# A nanobody against a helix-turn-helix regulator

The starting design is a nanobody (VHH) of 123 residues that finds no well-defined position on its target, a helix-turn-helix transcriptional regulator from Mycobacteriales. All structures and effects described here come from computational prediction of the interface, and none is measured.

Target sequence: MRQPVTRIADYRRPHYERPIPGRPVAPGVERQQPVVPTAPPLRKPKLSRREVEVLMAWLAADSKEEAAEALFIAASTVSTHLARIRAKYTAVGRPAPTKTHLLARALQDGITRLEDW

Starting nanobody: EVQLVESGGGLVKPGGSLRLSCAASGFTLSRLSMAWFRQAPGKEREFVSAIRLSGRTEYADSVKGRFTISRDNAKNSLYLQMNSLRAEDTAVYYCAAMVPFGDVEDISNVRVWGQGTLVTVSS

Predicted structure:
Amino acid sequence: MRQPVTRIADYRRPHYERPIPGRPVAPGVERQQPVVPTAPPLRKPKLSRREVEVLMAWLAADSKEEAAEALFIAASTVSTHLARIRAKYTAVGRPAPTKTHLLARALQDGITRLEDW
Amino acid sequence: EVQLVESGGGLVKPGGSLRLSCAASGFTLSRLSMAWFRQAPGKEREFVSAIRLSGRTEYADSVKGRFTISRDNAKNSLYLQMNSLRAEDTAVYYCAAMVPFGDVEDISNVRVWGQGTLVTVSS
């Protein structure tokens, strides 16, 4: 969807750059401090303890064989769990087809934190 | 076969130093969080120190400042340098391979244990 130029990502600050006169919304709204709606909470899939364990080992590994080694299981078991995890994310409207997507989901959902890496 | 083998335990006088080694075989220890636990006679096994996948280290309050955990990825080995040893440090010390992420003090996160090496601190 196209966005007017006046709706740029001008949200990294507060306070002092009141813009102004770009794209007006309702007239009274711009003269008052605008209320920015909060984003809806992310839907989180229900991952089992084993699924979280497999996900984290996969994110730390360069291959499924390496993840399997870290968990002391077969690589086919890692593949099965990853397919289940991805299906759960798709079911909540947050598909994660790549490792990078899965890492983003894990960070967003508090499964891991940047300082753990 | 997956195995952890500790060495370097022995008898040492209070104030002395000792270096424990733990050799891993059958897996690459740099892909895991690794820890040392200890068990004194009649007590439960307790957390001593860990090195996380990220390289961040953690220590029990009772050993902080005296013990240093490290690893050598080329030798697939974990170490614990123990300085300023005290009588209360007397225990069997266990090397532990833990899940890559999780609470390193939580013993339920250990997946592989070594057989232990005895450290005795006595006059």

Residues are numbered sequentially along each chain, without an antibody numbering scheme. Every change lies in one of the nanobody's binding loops, CDR1, CDR2 or CDR3. Each trial is made from, and compared with, the best design so far, called the reference.

## The three binding loops

Trial 1 puts proline in place of Arg111 in CDR3, and the variant is a poorer predicted binder. Proline removes a positive charge and restricts the backbone, but neither design is placed reliably enough for contacts to explain the result.

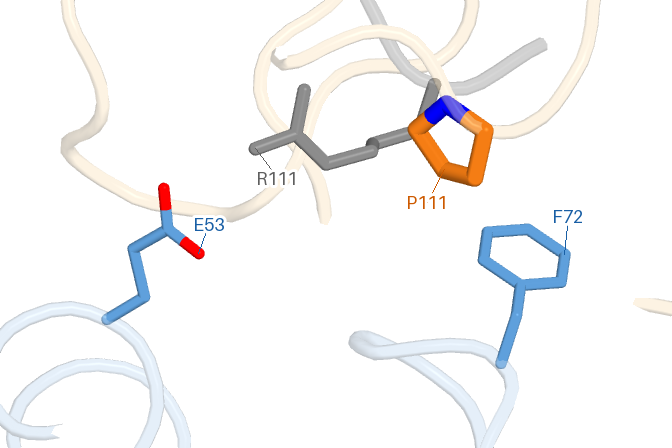
Proline in place of Arg111, with the old side chain in gray, the new one in orange and target Glu53 and Phe72 in blue. These views use one predicted model apiece and draw its polar contacts as dashes; the text counts only contacts that most of the models share.

Trial 2 combines histidine in place of Gly26 in CDR1 with asparagine in place of Arg56 in CDR2, and predicted binding is about the same. His26 grazes target Glu69, and Asn56 forms a hydrogen bond to the backbone of target Glu115. These contacts bring no net advantage, and neither change is kept.

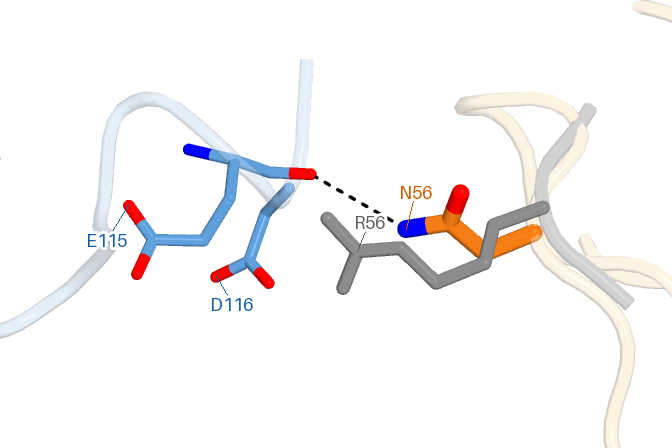
Asparagine in place of Arg56, with target Glu115 and Asp116.

In trial 3, tyrosine in place of Val112 in CDR3 is predicted to impair binding. A small branched side chain becomes a large aromatic one, but the nanobody's position is uncertain with either, so the cause remains open.

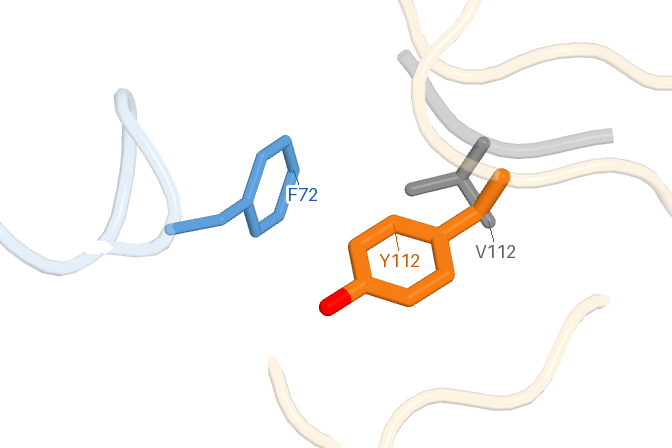
Tyrosine in place of Val112, with target Phe72.

Trial 4 puts asparagine in place of Leu32 in CDR1, and the modelled interface improves greatly. The nanobody now takes up a definite position, with Asn32 resting against target Ala70 and hydrogen bonding to its backbone. Ala70 lies near the end of a helix, where backbone carbonyls often lack a partner. Asparagine is close to leucine in size, but its amide can supply such a partner, which plausibly explains the gain. This variant becomes the reference.

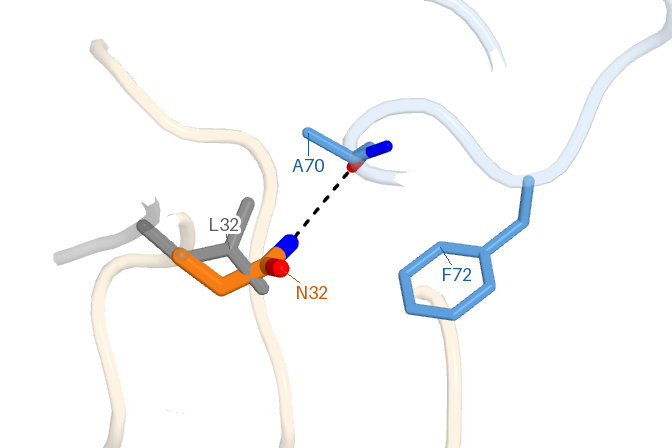
Asparagine in place of Leu32, with target Ala70 and Phe72.

## CDR1 and CDR3 along the target's helices

With arginine in place of Ser30 in CDR1 and proline in place of Val99 in CDR3, the design in trial 5 is predicted to bind far worse. In the reference, Ser30 has no consistent contact with the target, while Val99 lies against the helical target residue Glu53. The variant loses its defined position, and this trial alone cannot divide the blame.

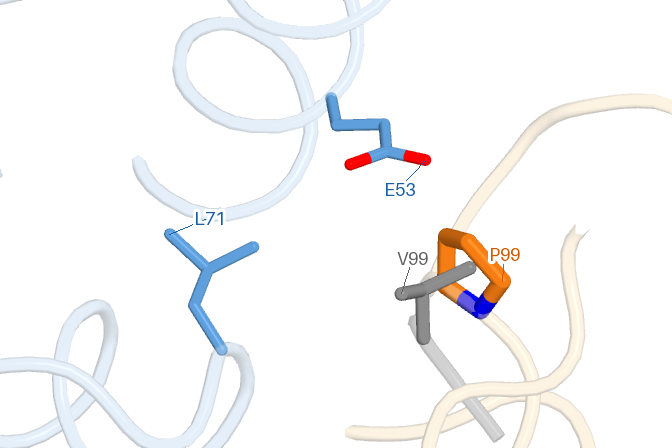
Proline in place of Val99, with target Glu53 and Leu71.

Trial 6 introduces tryptophan in place of Ser108 in CDR3, and the modelled interface deteriorates sharply. Ser108 only brushes target Arg49, yet with tryptophan the nanobody can no longer be placed reliably. The large ring may crowd this edge of the interface or disturb the loop.

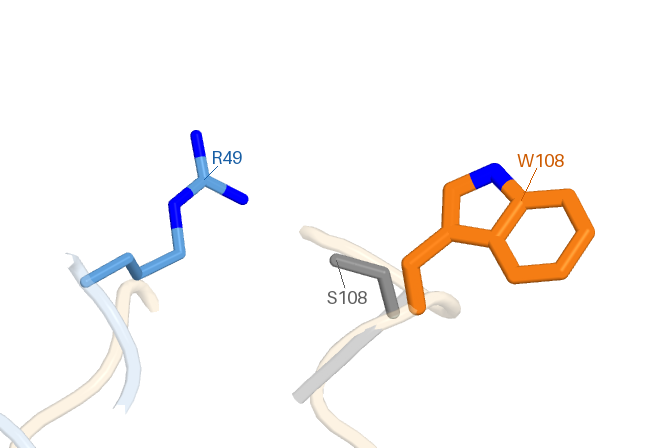
Tryptophan in place of Ser108, overlaid on the earlier design's pose, with target Arg49.

Trial 7 tests proline in place of Val99 alone and gives a far poorer predicted binder. Where valine leaned on target Glu53, there is now no settled complex, so the proline is enough to cause a loss like that in trial 5. Proline restricts backbone angles and has no amide hydrogen, which may not suit the loop in its present sequence.

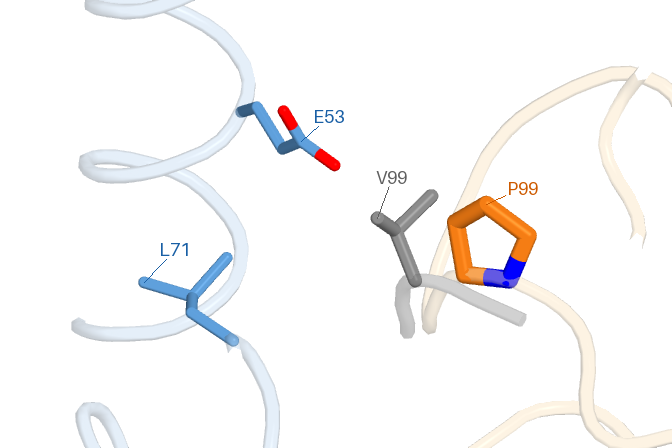
Proline in place of Val99, shown with target Glu53 and Leu71.

In trial 8, glutamate in place of Pro100 and tyrosine in place of Val112, both in CDR3, are together predicted to impair binding severely. Pro100 normally sits against target Ala57 and Ala70, and Val112 against target Phe72, whereas the variant has no dependable placement. A charge beside the alanines or extra bulk beside the phenylalanine could each be responsible.

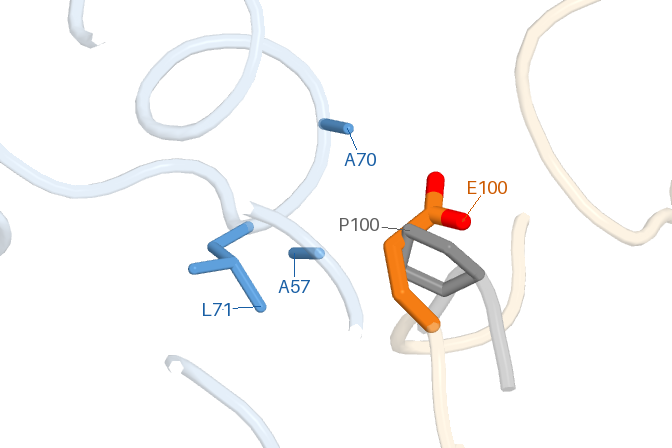
Glutamate in place of Pro100, overlaid on the earlier design's pose, with target Ala57, Ala70 and Leu71.

Trial 9 puts methionine in place of Asn32 in CDR1, and the design is predicted to bind much worse. Methionine cannot donate asparagine's hydrogen bond to the backbone of target Ala70, and the nanobody's position becomes uncertain, as it was with leucine. Hydrophobic bulk appears to be no substitute for the polar amide.

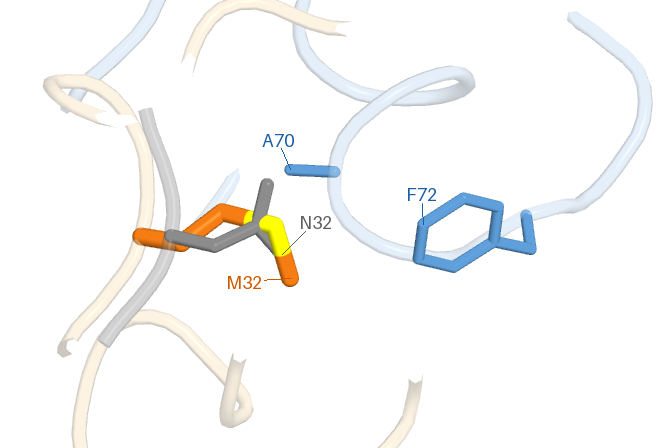
Methionine in place of Asn32, with target Ala70 and Phe72.

With leucine in place of Pro100 in trial 10, the modelled interface deteriorates greatly. The fit against target Ala57 and Ala70 gives way to a poorly defined complex. Leucine is also nonpolar, so hydrophobicity alone seems insufficient here. Proline's compact ring, or its hold on the CDR3 backbone, probably matters.

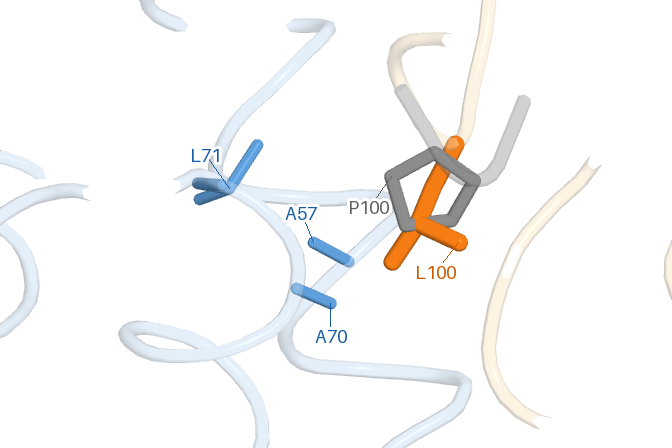
Leucine in place of Pro100, overlaid on the earlier design's pose, with target Ala57, Ala70 and Leu71.

Trial 11, with leucine in place of Phe101 in CDR3, yields a poorer predicted binder. Both side chains touch target Met56, Ala60, Asp116 and Trp117, and the variant even gains a salt bridge between its Arg31 and target Glu69. The broad, flat phenyl ring probably fills this largely nonpolar site more fully. Keeping the same neighbors does not guarantee an equally close fit.

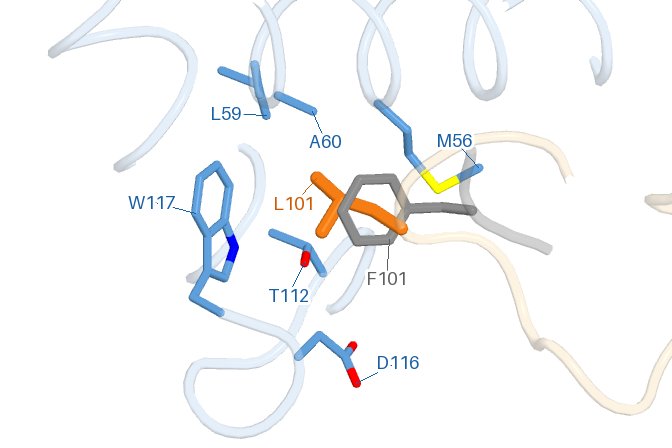
Leucine in place of Phe101, with target Met56, Leu59, Ala60, Thr112, Asp116 and Trp117.

Trial 12 pairs glycine in place of Pro100 with glutamate in place of Ser108, and the design is predicted to bind far worse. The reference's packing on target Ala57 and Ala70, and its light touch on target Arg49, give way to an uncertain arrangement. Glycine removes the ring and loosens CDR3, a plausible cause, although the glutamate's share cannot be separated.

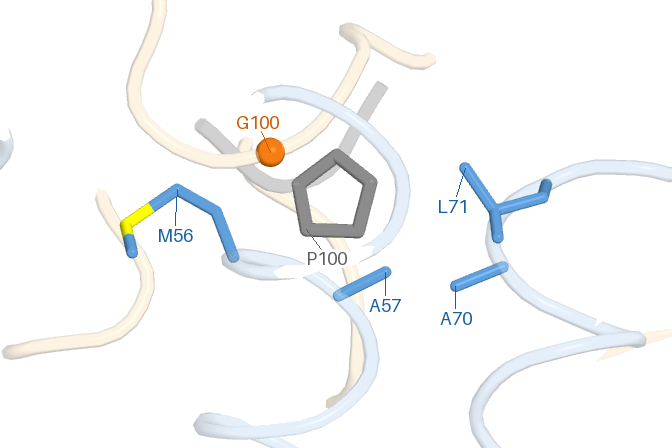
Glycine in place of Pro100, with target Met56, Ala57, Ala70 and Leu71.

## CDR2 and the first half of CDR3

In trial 13, asparagine in place of Ser54 in CDR2 gives a far better predicted binder. Serine makes no lasting contact, whereas Asn54 hydrogen bonds to the backbone of target Glu115 and Asp116 and lies against target Asp116 and Trp117. The longer side chain seems to reach backbone groups left available where the target's last helix ends, much as Asn32 does at another helix end. The design carrying both asparagines becomes the reference.

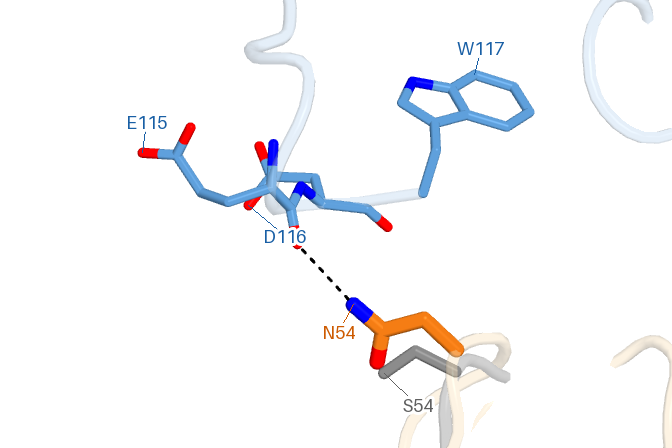
Asparagine in place of Ser54, with target Glu115, Asp116 and Trp117.

Trial 14 puts proline in place of Val99 in this new reference, and the modelled interface deteriorates sharply. Valine's contact with target Glu53 is lost, and Pro99 finds no regular partner. With the rest of CDR3 unchanged, proline may bend the loop unfavorably.

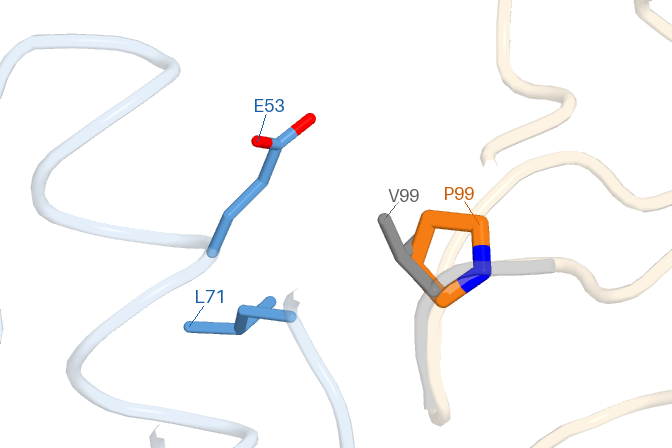
Proline in place of Val99, drawn with target Glu53 and Leu71.

Tyrosine in place of Phe101, in trial 15, is predicted to impair binding severely. Phenylalanine nestles among target Met56, Ala60, Asp116 and Trp117, but the tyrosine variant has no reliable position. The only addition is a hydroxyl, which may lack room or a hydrogen bonding partner. The site appears to tolerate the smaller, nonpolar leucine more readily than a longer ring with a polar tip.

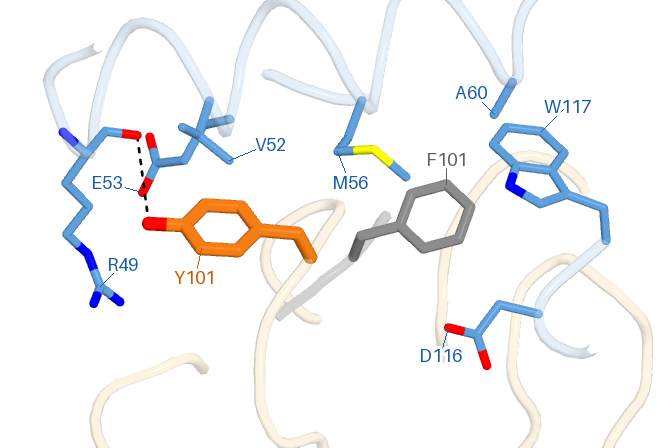
Tyrosine in place of Phe101, with target residues including Met56, Ala60, Asp116 and Trp117.

Trial 16 combines proline in place of Val99 with serine in place of Gly102, and the design is predicted to bind better. Pro99 now keeps the contact with target Glu53 and also reaches target Leu71, while neither glycine nor serine at 102 touches the target consistently. The serine is the only difference from trial 14, so it accounts for the reversal, perhaps by steering a flexible loop into a shape that accommodates proline. Whether serine would help without proline is untested. Both changes enter the reference.

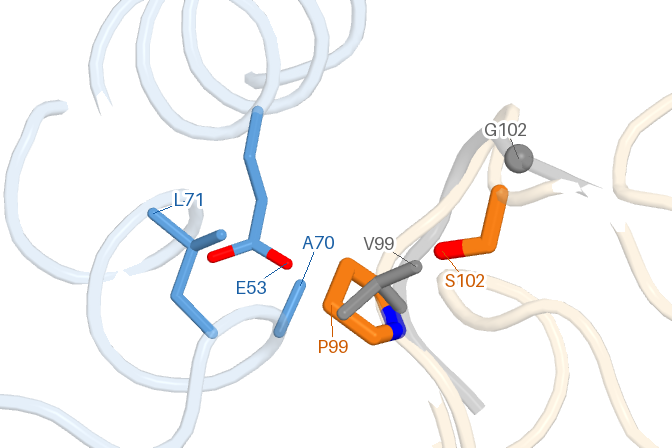
Proline in place of Val99 and serine in place of Gly102, with target Glu53, Ala70 and Leu71.

## Around target Ala70 and Phe72

Trial 17 puts alanine in place of Asn32 in CDR1, and the modelled interface deteriorates. Asn32 bonds to the backbone of target Ala70 and rests on target Ala70 and Phe72, and the short alanine keeps none of this. The nanobody's Arg31 gains a hydrogen bond to the backbone of target Ala60 and a salt bridge with target Asp62, but these apparently do not compensate.

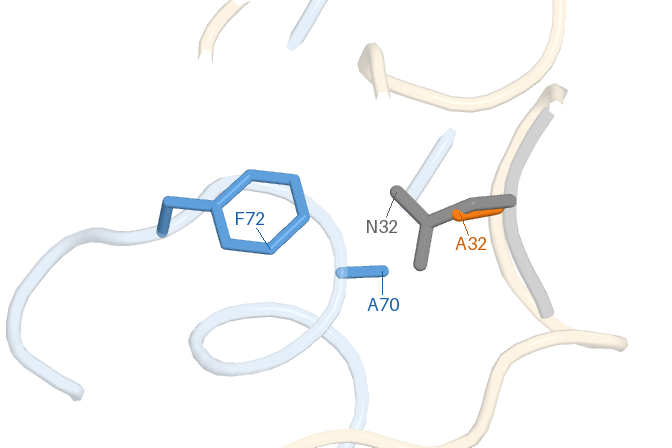
Alanine in place of Asn32, with target Ala70 and Phe72.

With aspartate in place of Arg111 in CDR3, the design in trial 18 is a poorer predicted binder. Arg111 forms a salt bridge with target Glu53 and lies against target Phe72, although it is also near the like charge of target Arg50. Aspartate keeps the Phe72 contact but loses the bridge, while the nanobody's Asn109 gains a hydrogen bond to target Arg49. The pairing with Glu53 seems worth more than that bond and the relief of repulsion together.

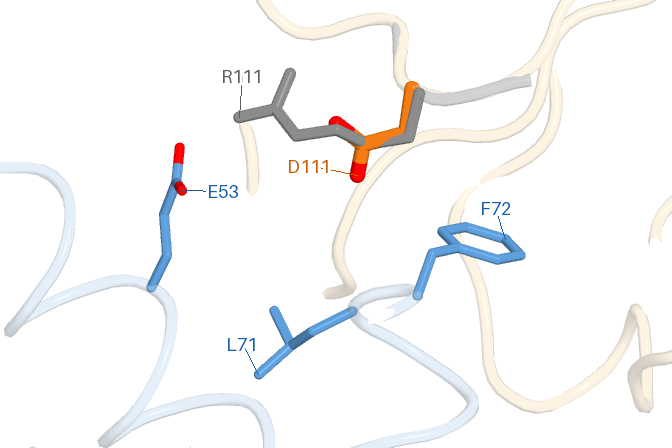
Aspartate in place of Arg111, with target Glu53, Leu71 and Phe72.

In trial 19, tryptophan in place of Met98 in CDR3 is predicted to impair binding greatly. Either side chain only skims target Ala70, so the direct contact does not explain the loss. Elsewhere, the nanobody's Ala97 loses its packing against target Phe72, and its Asn109 gains a hydrogen bond to target Glu53. These shifts suggest that the bulky ring rearranges the loop.

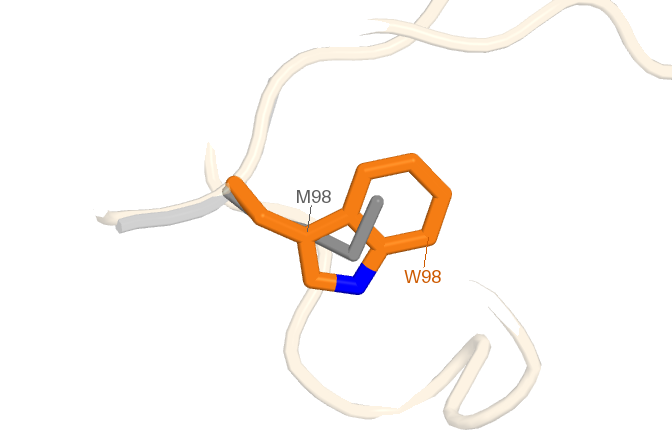
Tryptophan in place of Met98, with no target residue near enough to be drawn.

## The interface as a whole

The best design is that of trial 16, a far better predicted binder than the start, with a confidently modelled interface. It carries asparagine in place of both Leu32 and Ser54, proline in place of Val99 and serine in place of Gly102.

Final nanobody: EVQLVESGGGLVKPGGSLRLSCAASGFTLSRNSMAWFRQAPGKEREFVSAIRLNGRTEYADSVKGRFTISRDNAKNSLYLQMNSLRAEDTAVYYCAAMPPFSDVEDISNVRVWGQGTLVTVSS

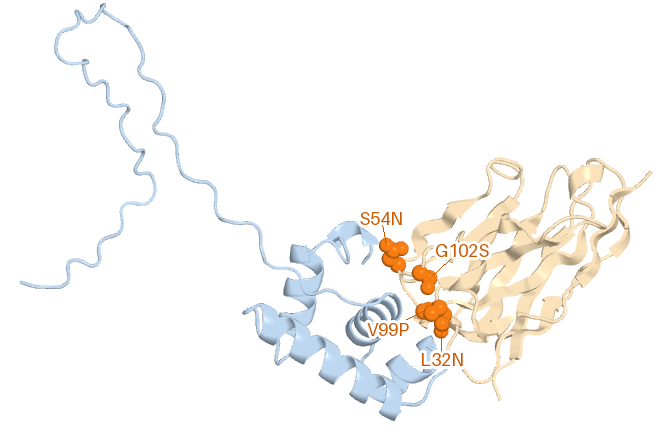
The whole final complex, with the target in pale blue, the nanobody in pale orange and the side chains that differ from the start as orange spheres.

The predictions favor a binder that places polar amides against the target's backbone, around a well-fitted nonpolar center. Asparagine is favored at nanobody position 32, facing target Ala70, and at 54, facing target Glu115 and Asp116. In CDR3, the preferred residues are a compact proline at 100 against target Ala57 and Ala70, and phenylalanine at 101 beside target Met56 and Trp117. A positive side chain at 111 suits target Glu53, and proline at 99 is favored only in the company of serine at 102.

In the final model, target Phe72 is surrounded by the nanobody's Val2, Phe27, Asn32, Ala97, Arg111 and Val112. CDR1 adds a salt bridge from Arg31 to target Glu66 and a hydrogen bond from the backbone of Thr28 to target Glu69, although no trial tests these directly.

The predictions argue against nonpolar residues at 32, replacement of Pro100, leucine or tyrosine at 101, a negative charge at 111 and tyrosine at 112. They also disfavor tryptophan at 98 or 108, where slight contact with the target does not seem to mean that there is room for more bulk.